A binder for this site on a bacterial cupin type-2 domain-containing protein faced a mixed chemical problem. Strands and loops presented charged groups, aromatic rings and exposed backbone side by side, and any polar group stripped of water needed a new partner in return.

The target sequence: MVHNFFSDLPADLSAEVFEKLAGNHNVTIERIISHGQSTPAGQWYDQTQHEFVMLLKGEATLAFERGELVVLTPGDYLTILPHQKHRVASTSTHSETLWLAVFYD

The starting design, a 64-residue minibinder: RLTEADIEYEGRKLQRQLDQQMRQRALAAVGGDPAAADRVVAAFPQEPINREVEEYLRELREAQ

Modelled complex:
């Protein structure tokens, strides 16, 4: 069955929504939907897997522990390395922000 | 049996659930003000949530 990444969004986006789209024993593929959520300063994600993350709609800023700020607009992507501490500094409050995330070793 | 990828996914899922619960409690405590709730969450130590996720992951690995 064909799915569209930009459709079937949840009505309630008071919190980020995380959806597993596909995966196997080594890979997990997720759609992440944000609307204005951010990670509070001083809090960090620290994960064991690589994460390829692409922004397909909206706008977001990622912050890394060493001080880098990375602004993402649709079509932008990067890979977050294992144990590279990061947080979502901001996401658009005007519209949904749609992220494709691929977690792998 | 769970693969390491399965275990990592379960850990992320629990982390996200606990973060959401903490934010919802903060929102309730400040009368629904999102900026005030974010300040409450930022002042709360992250260690209890991290410890609960680590314990859960340890239990999953031991149950193999």
């Amino acid at each position: 069955m064909v799915h569209n990444f930009f459709s079937d969004l949840p009505a309630d986006l008071s919190a980020e929504v995380f959806e597993k789209l596909a995966g196997n024993h080594n890979v997990t593929i997720e759609r992440i939907i944000s609307h204005g959520q951010s990670t509070p300063a001083g809090q960090w994600y620290d994960q064991t897997q690589h994460e390829f993350v692409m922004l397909l709609k909206g706008e977001a800023t990622l912050a890394f522990e060493r001080g880098e700020l990375v602004v993402l607009t649709p079509g932008d992507y990067l890979t977050i390395l294992p144990h590279q501490k990061h947080r979502v500094a901001s996401t658009s409050t005007h519209s949904e922000t749609l992220w494709l995330a691929v977690f792998y070793d | 049996r769970l693969t390491e990828a399965d275990i990592e996914y379960e850990g992320r899922k629990l982390q996200r659930q606990l973060d959401q619960q903490m934010r919802q409690r903060a929102l309730a405590a400040v009368g629904g003000d999102p900026a005030a709730a974010d300040r409450v969450v930022a002042a709360f130590p992250q260690e209890p949530i991290n410890r609960e996720v680590e314990e859960y992951l340890r239990e999953l690995r031991e149950a193999q």

All structures and outcomes here came from computational prediction, and none from an experiment. Each design was made from the current lead, initially the starting sequence, and compared with it.

The first substitution, R16→D, replaced a helix 1 arginine that lay against target F18 and formed a salt bridge with target E30. The predicted affinity it conferred trailed that of the current lead. The variant could not be placed reliably on the target, but a carboxylate so near E30 would plausibly have been repelled.

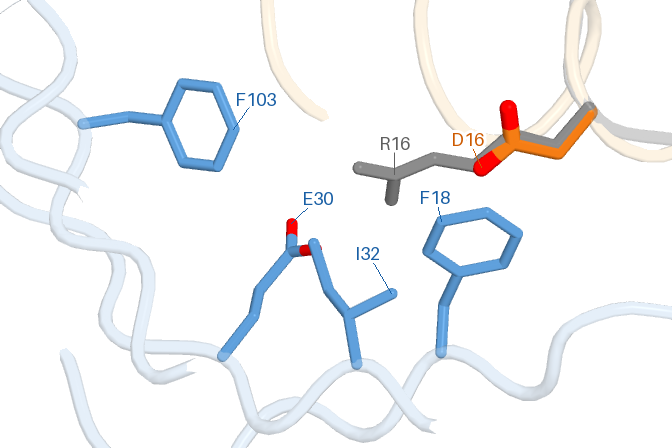
R16→D laid onto the earlier pose near target F18, E30, I32 and F103, with the old side chain gray, the new one orange and target residues blue. Only one of the repeated predictions is pictured each time, with dashes for its possible hydrogen bonds; the text follows the consensus of the predictions, so the two can differ.

Q20→M, one turn along helix 1, changed a glutamine that touched target A15. Computed affinity afterward stood below that of the current lead. No dependable bound structure emerged, so the loss of glutamine's hydrogen-bonding amide was only a possible cause.

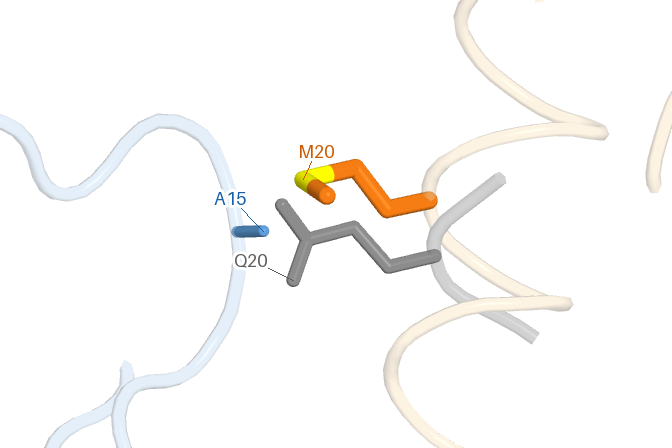
Q20→M beside target A15.

Next came R12→F/A42→M. In helix 1, R12 formed a salt bridge with target E30, hydrogen-bonded to Q49 and rested on F103; in helix 2, A42 grazed target P40, A41 and Q43. The result was a looser predicted binder than the current lead. Its placement was uncertain. Phenylalanine could not have supplied arginine's polar bonds, although either substitution might have been responsible.

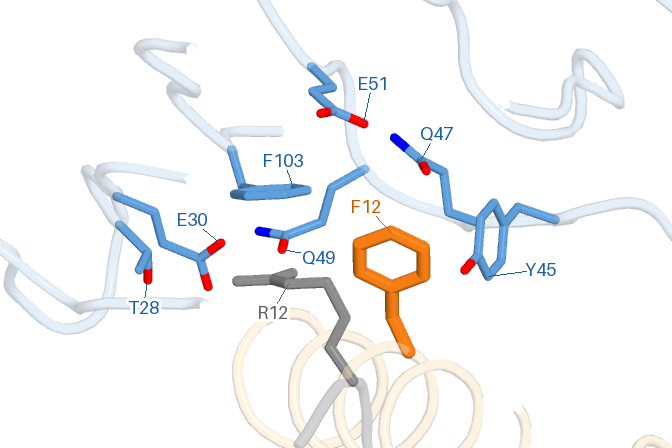
R12→F among target residues including E30, Q49 and F103.

D19→F exchanged a helix 1 aspartate that only brushed target Y45. In silico, affinity improved greatly over the current lead, and this design took its place. The new ring packed against target T39, P40, Q43, W44 and Y45. Binder Q15 and R16 also gained contact with Y45, and binder M22 with Q43. A broad nonpolar face probably suited this loop's proline and aromatic surfaces much better than a short, strongly hydrated carboxylate.

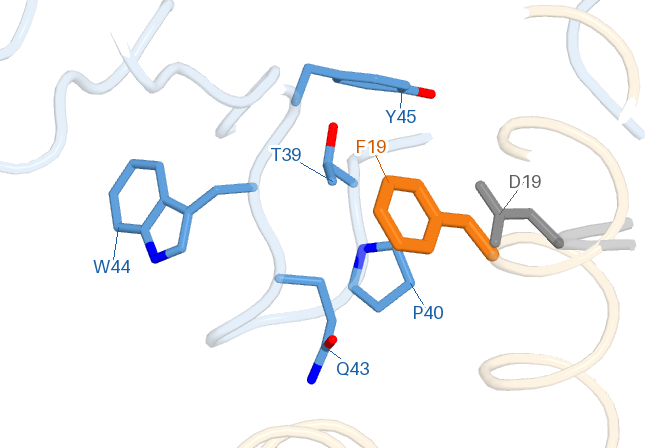
D19→F at target T39, P40, Q43, W44 and Y45.

F19→I/D38→M altered that ring together with a helix 2 aspartate resting on target A41. The pair was predicted to be highly detrimental to binding. I19 reached only target Y45, while M38 lay against target P40. A compact, branched side chain apparently could not span the loop as the ring had, though the effect of M38 was not separated.

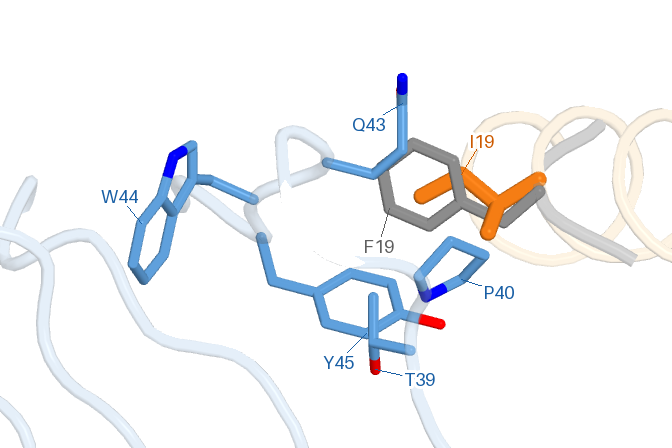
F19→I at target T39, P40, Q43, W44 and Y45.

R12→Y/Q15→W put two aromatics into helix 1, where R12 had engaged target E30, Q49 and F103, and Q15 had touched target Y45. The modelled affinity fell far short of the current lead's. No trustworthy pose was available to explain it; a missing salt bridge and crowding by the rings were both possibilities.

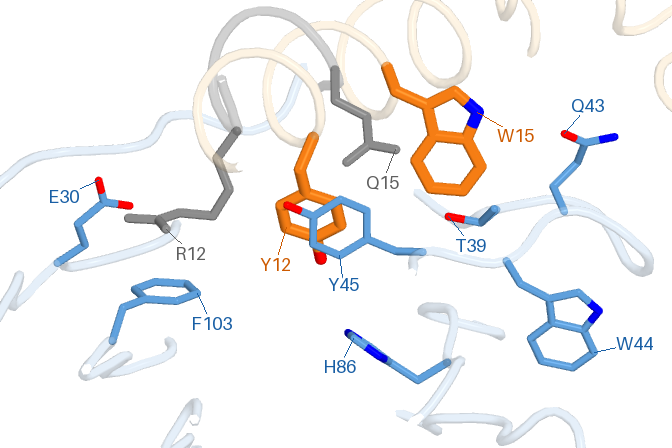
R12→Y/Q15→W near target residues including E30, W44, Y45 and F103.

F44→M changed a binder loop residue that made a backbone hydrogen bond to target Q43. Predicted affinity stood above that of the current lead, so M44 was carried forward alongside F19. Methionine made the same bond, and the contacts therefore did not explain the gain.

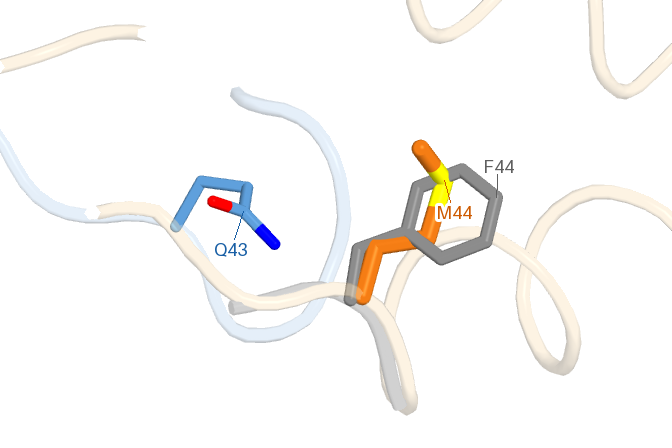
F44→M beside target Q43.

The next design was T3→S/Y9→F. Binder T3, in the opening loop, touched target H25, and Y9, in helix 1, lay across target K20, T28 and E30. This variant was expected to bind more loosely than the current lead. S3 still met H25, whereas F9 kept K20 and E30 but lost T28. That suggested a role for the tyrosine hydroxyl without excluding an effect of serine.

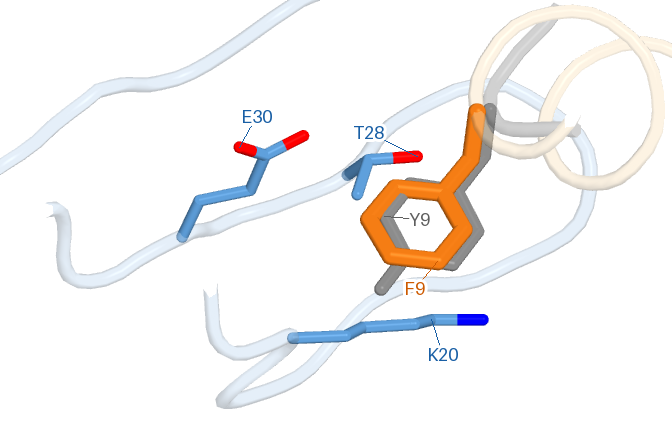
Y9→F against target K20, T28 and E30.

V41→F enlarged a helix 2 valine that contacted target P40 and A41 and hydrogen-bonded through its backbone to Q43. Computed affinity declined relative to the current lead. F41 kept the bond and packed against P40 and Q43, and binder D38 gained P40. However, binder F19 lost target T39 and P40, and binder M22 lost Q43. The added ring seemed to compete with its own neighbors for the loop.

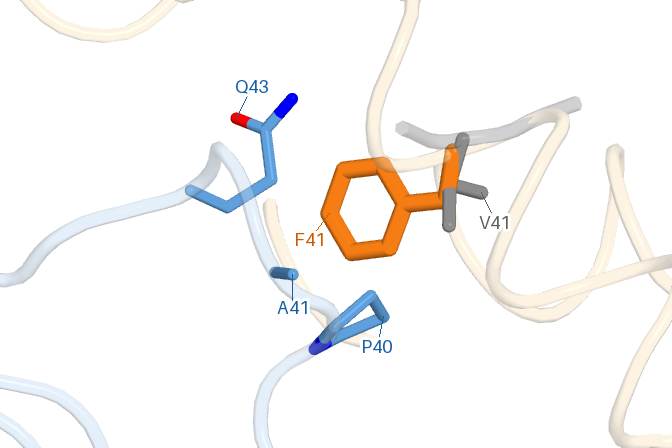
V41→F beside target P40, A41 and Q43.

Y9→F was then made alone, removing just the hydroxyl from the ring over target K20, T28 and E30. It was predicted to be detrimental to binding. The T28 contact again disappeared, as did those of binder A5 with target N26 and binder V41 with target A41. The hydroxyl probably helped seat helix 1 on these polar strands.

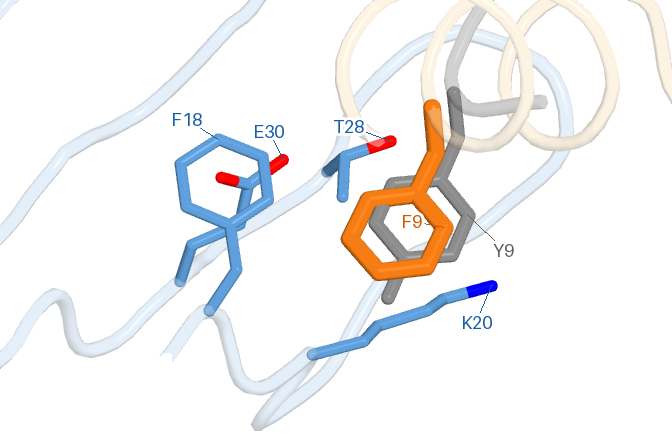
Y9→F near target F18, K20, T28 and E30.

R12→K preserved the positive charge at the position engaging target E30, Q49 and F103. The affinity predicted for it trailed that of the current lead. Lysine still touched F103, but traded the E30 and Q49 interactions for a hydrogen bond to target Q47, while binder Y9 bonded to E30. Binder A5 and E8 lost their packing against target N26 and Q49, respectively. Charge alone appeared insufficient: arginine's flat, forked guanidinium could link partners that a single ammonium group did not.

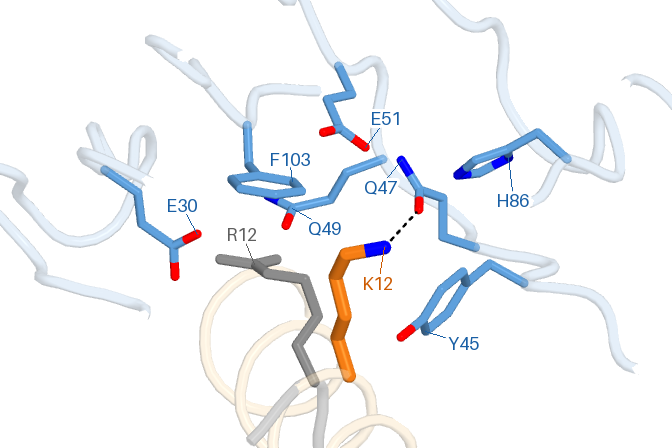
R12→K among target residues including E30, Q47, Q49 and F103.

A5→R/V41→F changed a helix 1 alanine touching target H25 and N26, along with the valine at target P40, A41 and Q43. Modelled affinity stood far below that of the current lead. R5 kept alanine's contacts, bonded to the H25 backbone and formed a salt bridge with target D105; F41 again met P40 and Q43. Meanwhile, binder E8 switched its hydrogen bond from target T48 to Q49, binder Y9 lost target T28, and binder A42 lost target A41. The two bulkier residues may have disturbed the fit more than the new bonds could repay.

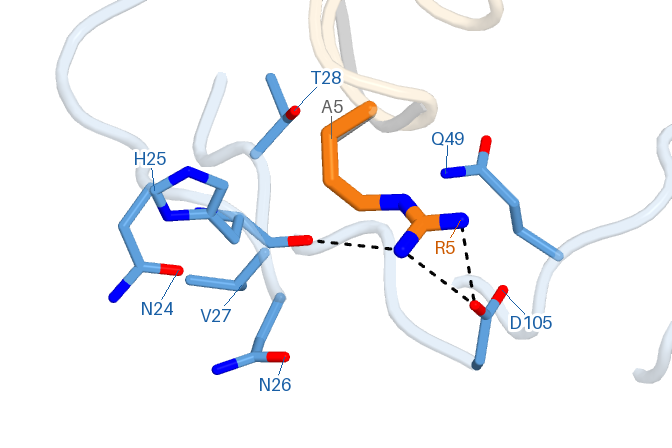
A5→R near target residues including H25, N26 and D105.

With F19→M, a flexible nonpolar chain replaced the ring covering target T39, P40, Q43, W44 and Y45. The resulting binder was predicted to be looser than the current lead. M19 retained only Y45, and binder V41 shifted its packing from target A41 to Q43. This single substitution suggested that the ring's shape mattered beyond its hydrophobicity.

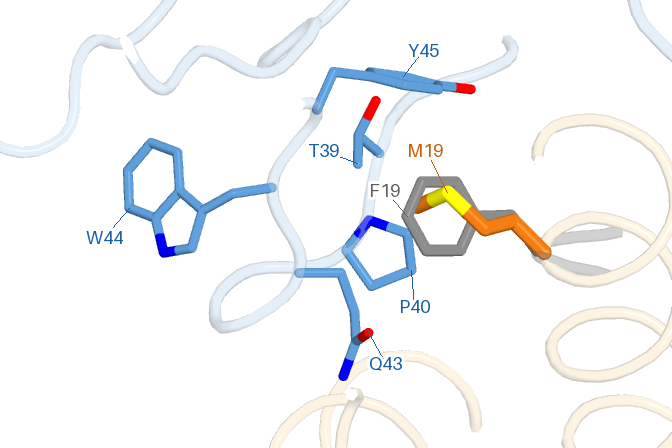
F19→M at target T39, P40, Q43, W44 and Y45.

D38→L/M44→H replaced the helix 2 aspartate, now just skimming target A41, and the loop methionine whose backbone bonded to target Q43. In silico, affinity dropped sharply relative to the current lead. Neither new residue held a consistent target contact. Binder V41 also lost its bond to Q43, and binder A42 and Q46 lost their packing against target A41 and W44, respectively. One or both side chains had probably changed how this stretch of backbone sat.

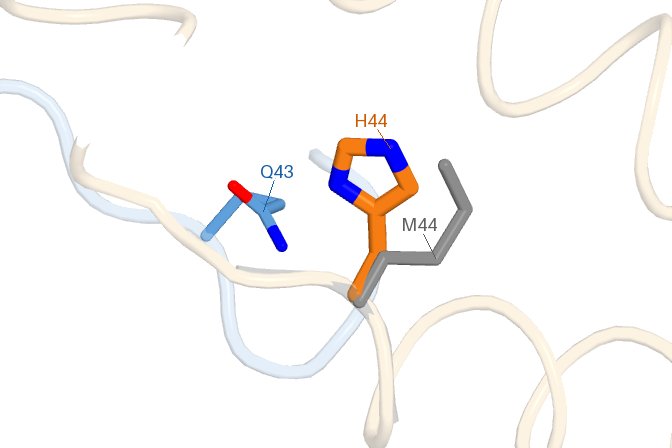
M44→H beside target Q43.

A42→G removed the methyl group of a helix 2 residue resting on target A41. It was predicted to harm binding. Glycine scarcely reached A41, and binder V41 lost its contact there too. Reduced packing and glycine's tendency to loosen a helix were both reasonable explanations.

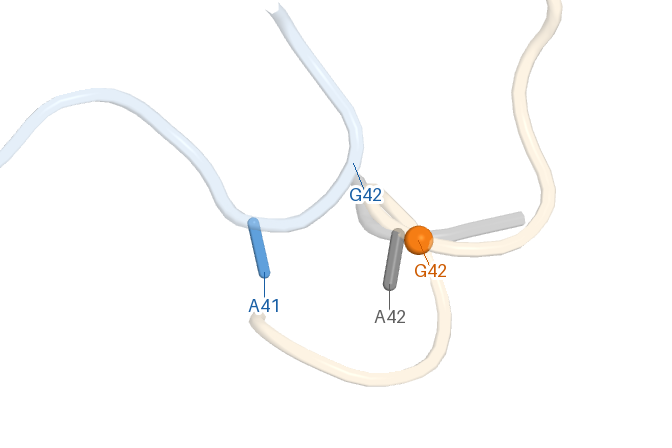
Binder A42→G beside target A41 and G42.

Q15→M/F19→R changed two helix 1 residues that shared target Y45, with F19 also covering T39, P40, Q43 and W44. The computed affinity lagged far behind that of the current lead. M15 made only glancing contact with Y45. R19 touched Y45 and hydrogen-bonded to Q43 and the W44 backbone, but left T39 and P40. Binder M22, V41 and A42 also lost contacts with this loop. Polar bonds seemed a poor exchange for broad packing, although M15 may have contributed.

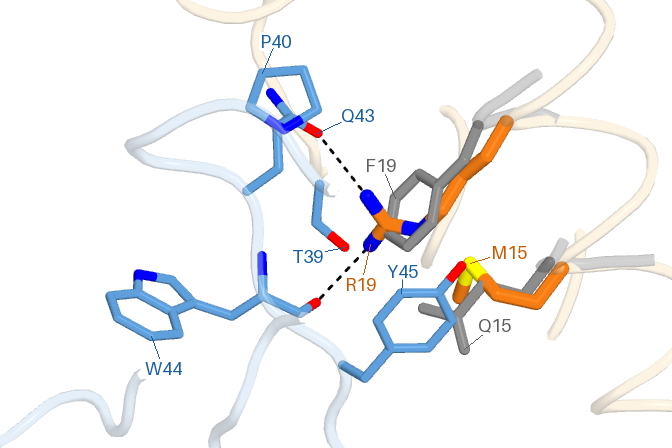
Q15→M/F19→R at target T39, P40, Q43, W44 and Y45.

Q46→T shortened a helix 3 glutamine that lay against target Q43 and W44 and hydrogen-bonded to the W44 backbone. Expected affinity stood far below that of the current lead. Threonine merely grazed target G42 and Q43. Binder V41 and M44 both lost their backbone bonds to Q43, and binder A42 came away from target A41. Glutamine's long reach and terminal amide likely held this whole network in register.

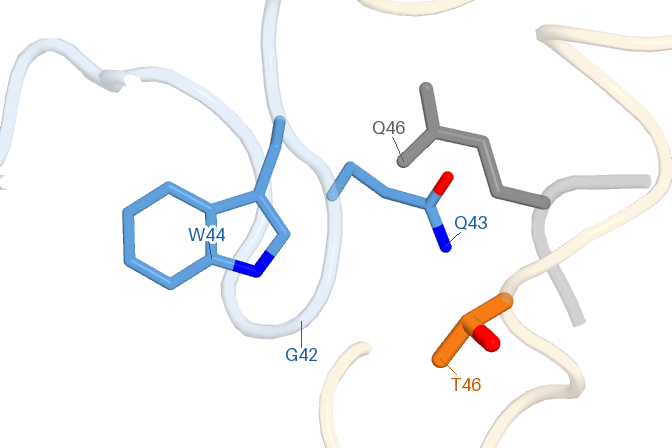
Q46→T near target G42, Q43 and W44.

R16→H/V41→T was evaluated next. Binder R16 lay against target F18 and Y45 and paired with E30, while binder V41 touched target P40 and A41 and bonded to Q43. The result was a tighter predicted binder than the current lead, and both substitutions were kept. H16 gave up the salt bridge, packed against target E16 and F18, and hydrogen-bonded to Y45. T41 retained P40 and the Q43 bond and added a hydrogen bond to the A41 backbone. Binder Y9 and Q20 gained bonds to the backbones of target K20 and S38, respectively, and binder D38 settled against A41. Histidine offered a compact polar ring and threonine a hydroxyl on a valine-sized frame; either or both could have helped.

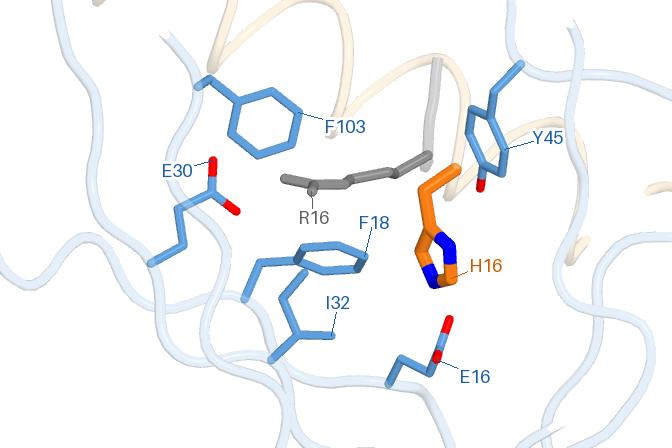
R16→H among target residues including E16, F18, E30 and Y45.

A42→V enlarged the helix 2 alanine, which now both touched target A41 and shared a backbone-to-backbone hydrogen bond with it. In silico, affinity was about on par with the current lead, which was retained. Valine preserved both interactions, so its extra bulk appeared to be tolerated without adding anything.

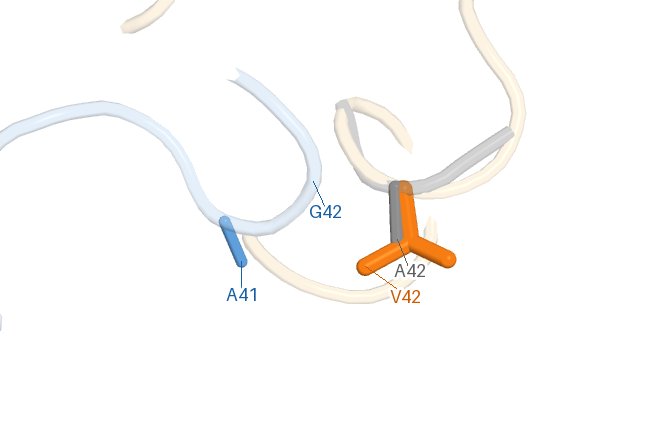
Binder A42→V beside target A41 and G42.

The best design overall carried R16→H/D19→F/V41→T/F44→M. Its interface was modelled with confidence, and its predicted binding was far better than that of the start.

Its sequence: RLTEADIEYEGRKLQHQLFQQMRQRALAAVGGDPAAADRVTAAMPQEPINREVEEYLRELREAQ

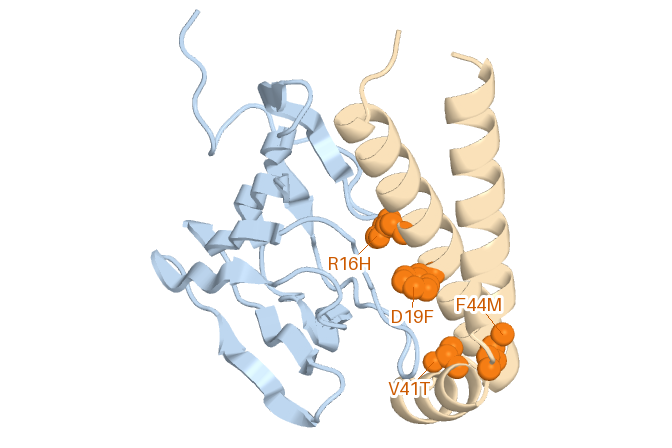
The whole final complex, with the target pale blue, the binder pale orange and the side chains that differ from the start as orange spheres.

Along the target's strands, the predictions favored side chains that combined packing with polar chemistry. These were tyrosine at binder position 9, over target K20, T28 and E30, and arginine at position 12, linking target E30, Q49 and F103. Even the conservative replacements, phenylalanine and lysine, were disfavored. Position 16 accommodated arginine or histidine beside target F18 and Y45, with histidine preferred when accompanied by binder T41, while aspartate was a residue to avoid.

At the target loop from S38 to Y45, the predictions favored a broad phenylalanine ring at binder position 19 and glutamine over methionine at 20. They also favored a hydrogen-bond network in which the backbones of binder T41 and M44 met target Q43, and binder Q46 reached the backbone of target W44. Preserving it appeared to call for a compact residue at 41, alanine or valine at 42, methionine at 44 and a long amide at 46. The computed preferences argued against losing the ring at 19, adding one at 41, placing glycine at 42 or shortening 46.